Side-chain changes in a minibinder for Thiaminase-2

Our target is Thiaminase-2 from Pseudomonadota: MTHPLFDTGFYGRLRQQAGSQWHAYIKHDFVRQLGQGTLPPAAFRHYLTQDYLFLLHFARAWGLLISKLSEPAALRSATASLNAIVSELPLHQAYCQQWGISEAAMASEPEAVETLNYTRYVLDVGHTGDALELLTALMPCVAGLC

We start from this 74-residue minibinder: MSKEFVAELIQVWKDMIAEDKEMVEIYENMKGGGPLETIIKIQIANHKAGIRFDKFTLALLLKKQREQDARAAQ

The two are predicted to dock like this:
Amino acid sequence: MTHPLFDTGFYGRLRQQAGSQWHAYIKHDFVRQLGQGTLPPAAFRHYLTQDYLFLLHFARAWGLLISKLSEPAALRSATASLNAIVSELPLHQAYCQQWGISEAAMASEPEAVETLNYTRYVLDVGHTGDALELLTALMPCVAGLC
Amino acid sequence: MSKEFVAELIQVWKDMIAEDKEMVEIYENMKGGGPLETIIKIQIANHKAGIRFDKFTLALLLKKQREQDARAAQ
């Protein structure tokens, strides 16, 4: 019996939206406004802050994944991936500071509701599920839905 | 997980890797300064991180498929 997420048409609908509408929105509206100089400064700062918070949560999800691995080759590969994300954090902090977002403001910024819901779902699965369950729960975030 | 579900997930992850690689190419060919340059750099890094994650996931799915095939052969 297949997983309900994939049998009910929910997965097919999510895949269609992630592949067409979300991609079109990010590619056309946000970047177009930025290139035209019409993107509100608050929207740009919000983007930078949410991206930083996403990277922190993604790194924590990698940590949960690593805890579920037993084979040395898998551990080495996952650790290298985590290190790559952690090495990007100072760069994102520098971007935020360059554009006027203090470290304190970054630390206190409330997450967007969509980001918060997804992150909590992923971390909950990570605490209760196996490696494959965690990885499948992360699919929408990797596809750019967070 | 059924063998059919694992095969479906394998294809989904292959498709996501291809999409992320396309996005990296798109952003690498963009030019811009100021805020646009910052977004381009961030998007490239994020898509590359996604590719690493997807490749790791695909490897686990392929391993699962091999294990299922081996048990069916017994």

Every structure and outcome here comes from computer prediction, with nothing measured at the bench.

1. We begin with Ile39Tyr in the binder's second helix, where isoleucine touches the target's Phe30, Leu34, Phe44 and Tyr47. The modelled interaction gets stronger, so this variant becomes the template, the design we mutate and compare against. Tyrosine trades Phe44 for target Val31, and binder Gln43 gains a hydrogen bond to target Lys27. The larger ring probably fills this hydrophobic patch better.

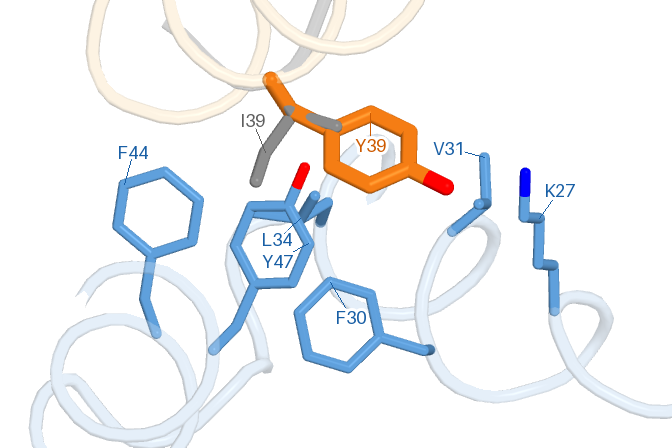
Ile39Tyr near target Phe30, Val31 and Tyr47, with the old side chain gray, the new one orange and target residues blue. Only one of the repeated predictions is pictured each time, with dashes for its possible hydrogen bonds; the discussion ignores those that don't recur across predictions.

2. Next we pair Tyr39Gln, on that same patch, with Ile42Asn, whose isoleucine rests against target Tyr47 and His92. Predicted affinity is far lower, and the binder cannot be placed reliably. Polar amides seem poor substitutes for these two packing side chains, though we cannot apportion the loss.

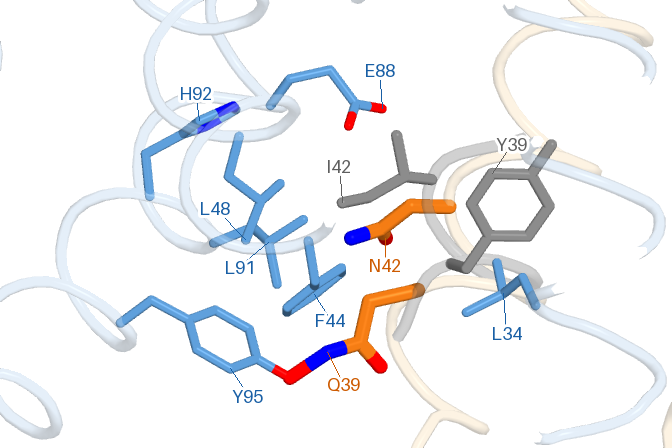
Tyr39Gln and Ile42Asn, with target Leu34, Phe44 and His92.

3. Farther along the helix, Phe56Ser replaces a ring surrounded by target Trp62, Leu65, Leu69, Ala74, Ser77, Ala78 and Leu135. The modelled interface deteriorates sharply. The binder shifts, and serine only grazes target Ala73, Ala74 and Ser77. It is presumably too small and polar for this largely nonpolar pocket.

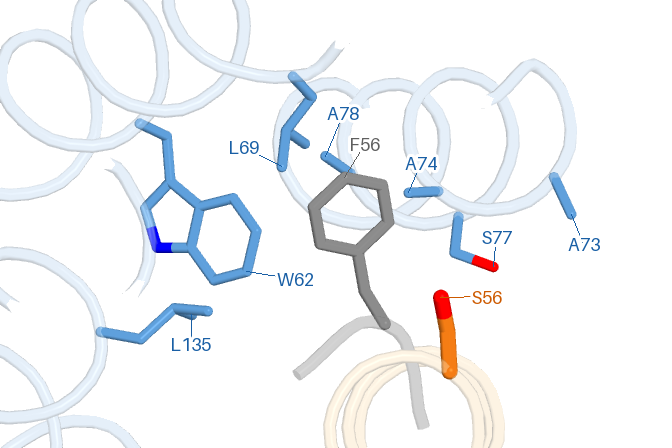
Phe56Ser, with target Trp62, Leu69, Ala74 and Leu135.

4. Tyr39Asp changes the ring lying on target Phe30 and its neighbors, while Arg52Tyr changes a residue touching target Ser81. This variant is expected to be a weaker binder. It sits differently: Tyr52 meets target Ala74 and Ser77, hydrogen-bonding to the Ala74 backbone, but Asp39 has no lasting partner. A charge probably suits the hydrophobic patch poorly, although neither mutation is tested alone.

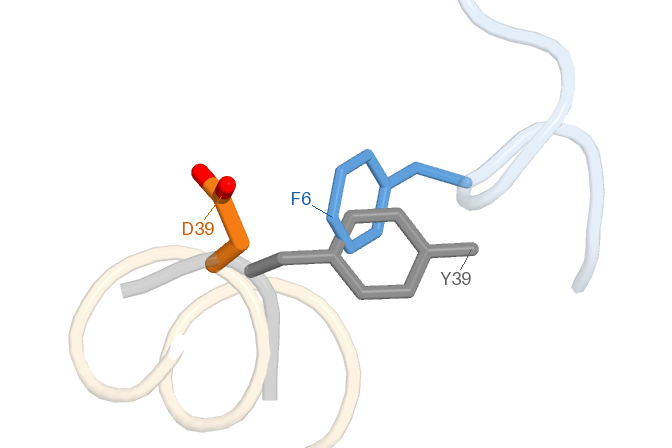
Tyr39Asp and target Phe6, with the old binder laid onto the new pose.

5. Now consider Glu19Met, at a first-helix position without a regular target contact, and Leu60Ile, where leucine touches target Leu135. Predicted affinity is lower. In a shifted pose, Met19 reaches target His23 and Ala143, while Ile60 loses its hold. Isoleucine branches closer to the backbone and may fit less well, but either mutation could be responsible.

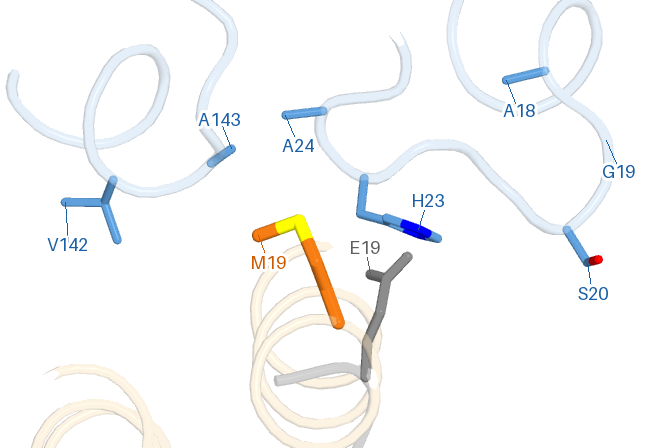
Glu19Met, with target His23, Val142 and Ala143.

6. Glu8Ser alters another first-helix glutamate that has no consistent partner on the target. The modelled interaction gets much weaker. Serine has no partner either, yet the binder moves, and its Pro35 and Thr38 leave target Phe44. Contacts at position 8 do not explain this result.

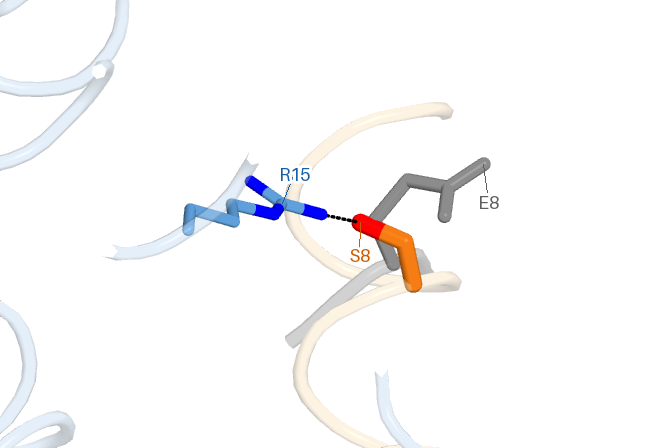
Glu8Ser and target Arg15, with the old binder superimposed on the new pose.

7. With Gln43Asp, we change a second-helix amide that hydrogen-bonds to target Lys27 and Tyr47. Predicted affinity falls steeply, and no dependable binding arrangement emerges. Aspartate is shorter, charged and unable to donate a side-chain hydrogen bond, so glutamine's reach or neutral amide likely matters.

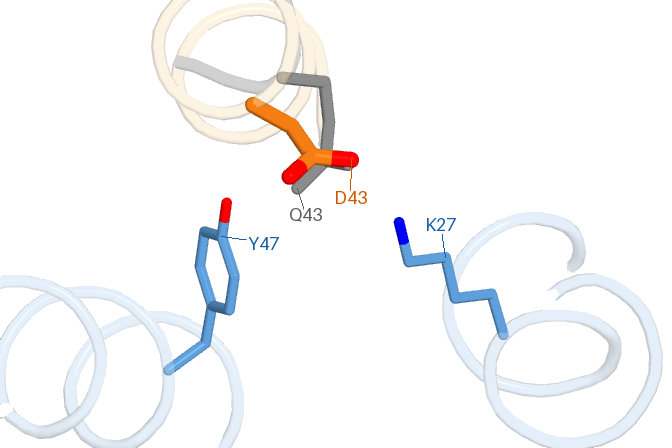
Gln43Asp with target Lys27 and Tyr47, the variant laid onto the earlier design's pose.

8. Glu19Lys reverses a charge that makes no sustained target contact, and Ala45Ser changes a methyl group resting on target Glu88. The modelled interface deteriorates. Neither new residue holds a contact, and as the binder shifts, its Tyr39 leaves target Val31. Serine's lower helix propensity might contribute, but so might the charge reversal.

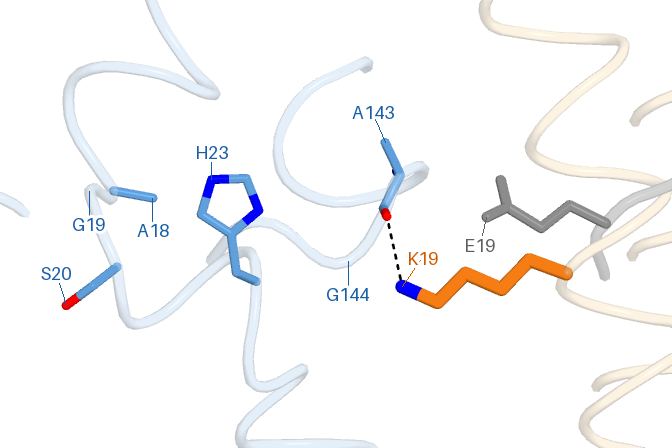
Glu19Lys, with target His23 and Ala143.

9. Asp54Phe replaces a second-helix aspartate with no settled partner on the target. Predicted affinity is higher, and we carry Phe54 forward alongside Tyr39 in the new template. The ring lies against target Val142, and elsewhere binder Thr38 gains a hydrogen bond to target Tyr95. The likely benefit is covering nonpolar surface that aspartate leaves unused.

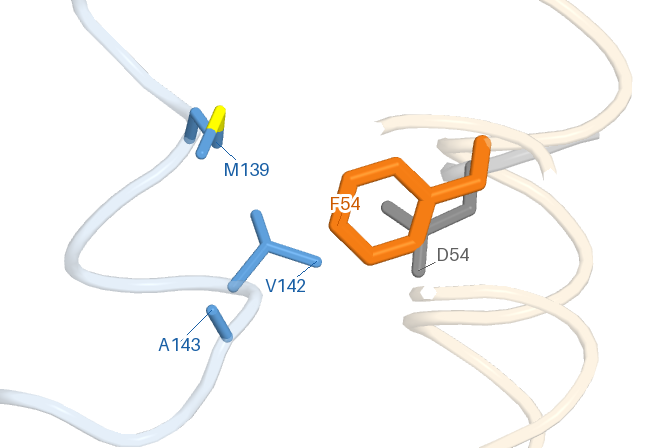
Asp54Phe, with target Met139, Val142 and Ala143.

10. Phe54Val and Thr57Val change residues that touch target Val142 and Leu135, respectively. The modelled interaction gets weaker. Val57 still meets Leu135, but Val54 scarcely reaches Val142. That suggests position 54 needs size as well as hydrophobicity, although the pairing leaves room for an effect at 57.

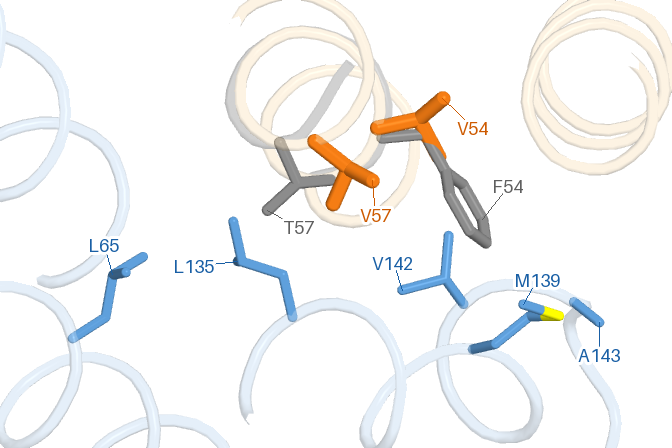
Phe54Val and Thr57Val, with target Leu135, Met139 and Val142.

11. Thr38Ile replaces a threonine that contacts target Phe44 and Tyr95 and hydrogen-bonds to the latter. Predicted affinity is essentially unchanged, so the template stays. Isoleucine keeps both packing partners without a hydroxyl, suggesting that the hydrogen bond is dispensable if packing is preserved.

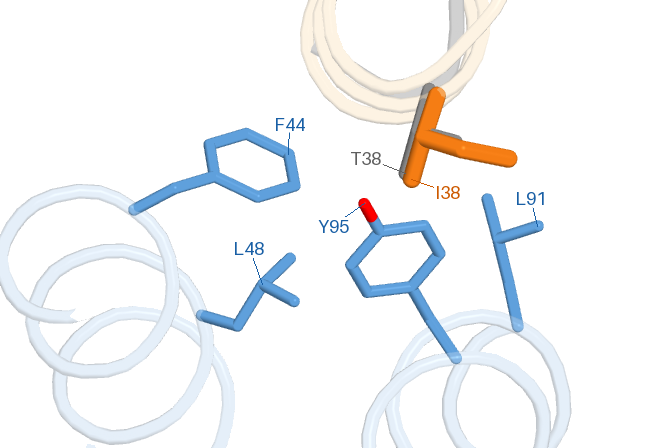
Thr38Ile, with target Phe44 and Tyr95.

12. Thr38Asn changes that same threonine, together with Val12Ser, whose valine just brushes target Tyr11 and Met139. We get what is expected to be a much weaker binder. The pose shifts, with Asn38 merely skimming target Leu91 and Ser12 skimming Met139. Lost packing at 38 would fit the tolerance for isoleucine, but Ser12 could also unsettle the first helix.

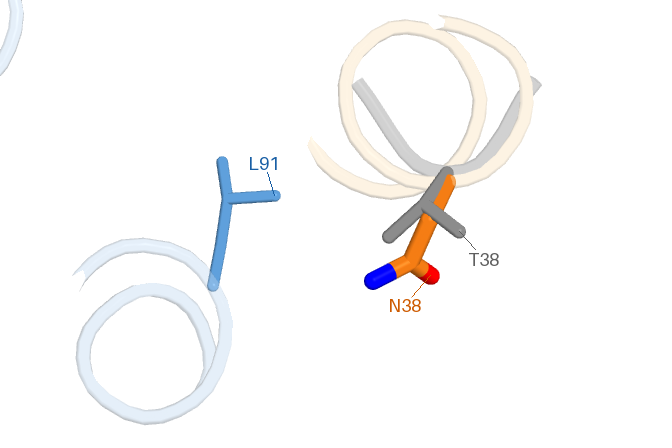
Thr38Asn and target Leu91, with the old binder overlaid on the new pose.

13. Trp13Ser replaces a first-helix ring touching target Leu135 and Met139, while Pro35Met changes a proline early in the second helix, against target Phe44. The modelled interface improves greatly, and both mutations enter the template. In a shifted pose, Met35 spans target Leu34, Pro41 and Phe44, whereas Ser13 hardly reaches Met139. Flexible methionine may cover its patch more fully, and removing bulky tryptophan may let the helices resettle; we cannot credit either alone.

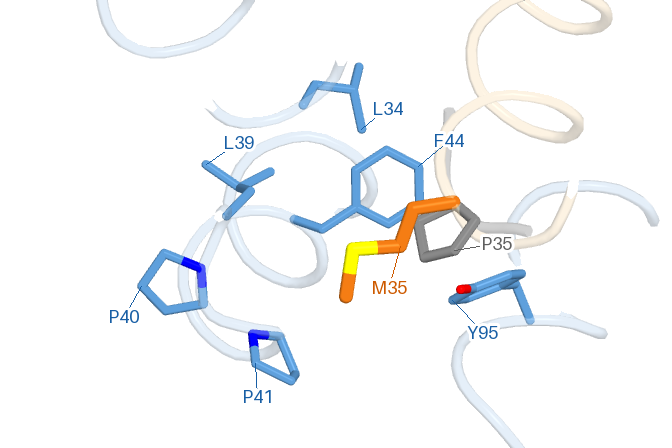
Pro35Met, with target Leu34, Pro41 and Phe44.

14. Ala45Arg puts a long, positive side chain where alanine touches target Glu88. The modelled interaction is about as strong as before, and we keep alanine. Arginine forms a salt bridge with target Asp51, hydrogen-bonds to His92 and lies against Leu55 and Glu88. These gains may be offset by the cost of ordering and desolvating arginine, or by binder Lys41 and Ile42 leaving target Leu91.

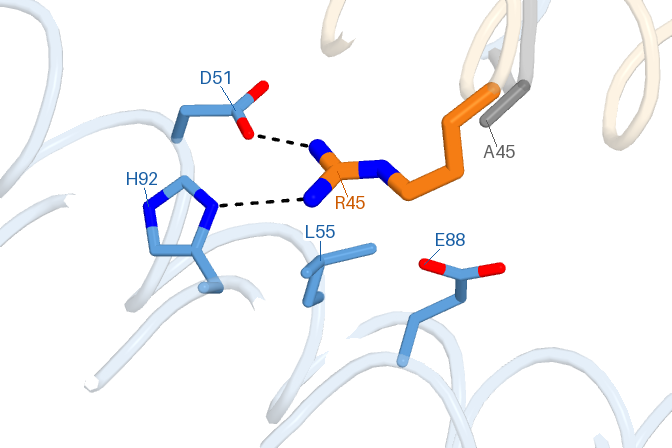
Ala45Arg, with target Asp51, Leu55, Glu88 and His92.

15. His47Glu changes a second-helix histidine with no persistent target contact. Predicted affinity holds roughly level, and the template is unchanged. Some contacts rearrange elsewhere, but glutamate also finds no partner, which probably explains the tolerance.

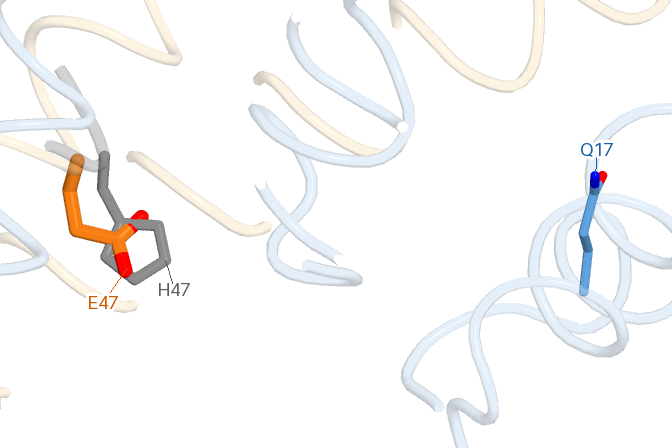
His47Glu, with target Gln17.

16. Tyr39Phe removes the hydroxyl from a ring that now touches target Phe30, Leu34, Phe44 and Tyr47. The modelled interface is about equally good, and tyrosine stays. Phenylalanine keeps the same partners, so tyrosine's earlier advantage over isoleucine probably comes from the aromatic ring.

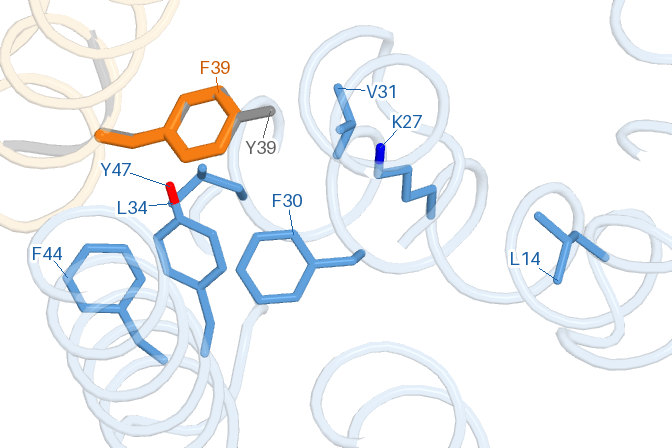
Tyr39Phe, with target Phe30, Leu34, Phe44 and Tyr47.

The best design overall is variant 13, carrying Trp13Ser, Pro35Met, Ile39Tyr and Asp54Phe. Its interface is modelled with confidence, and its predicted affinity is far higher than the starting design's.

Here is its sequence: MSKEFVAELIQVSKDMIAEDKEMVEIYENMKGGGMLETYIKIQIANHKAGIRFFKFTLALLLKKQREQDARAAQ

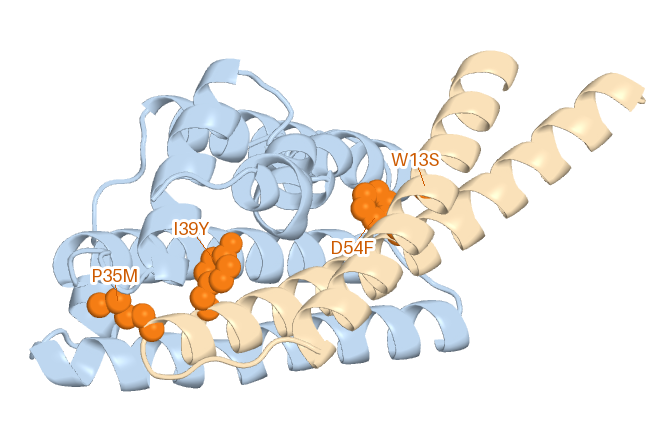
The whole final complex, with the target pale blue, the binder pale orange and side chains that differ from the start as orange spheres.

So what does this target want? The predictions favor a second helix that covers two hydrophobic regions. Around target Phe30, Leu34, Phe44 and Tyr47, they favor an aromatic ring at binder position 39, with threonine or isoleucine at 38. Met35 and Ile42 complete that cluster, though the evidence for them, as for Ser13, comes from paired mutations. In the other region, they favor binder Phe56 against target Trp62 and Leu65, and Phe54 against Val142. Binder Phe53 packs beside them but is never varied.

Between these regions, the models favor keeping binder Gln43, which hydrogen-bonds to target Tyr47, while added charge at 45 or 47 brings no clear gain. They argue against glutamine or aspartate at 39, serine at 56, aspartate at 43 and probably a small side chain at 54. They also favor Glu8 over serine, so a position without a target contact is not automatically free to change.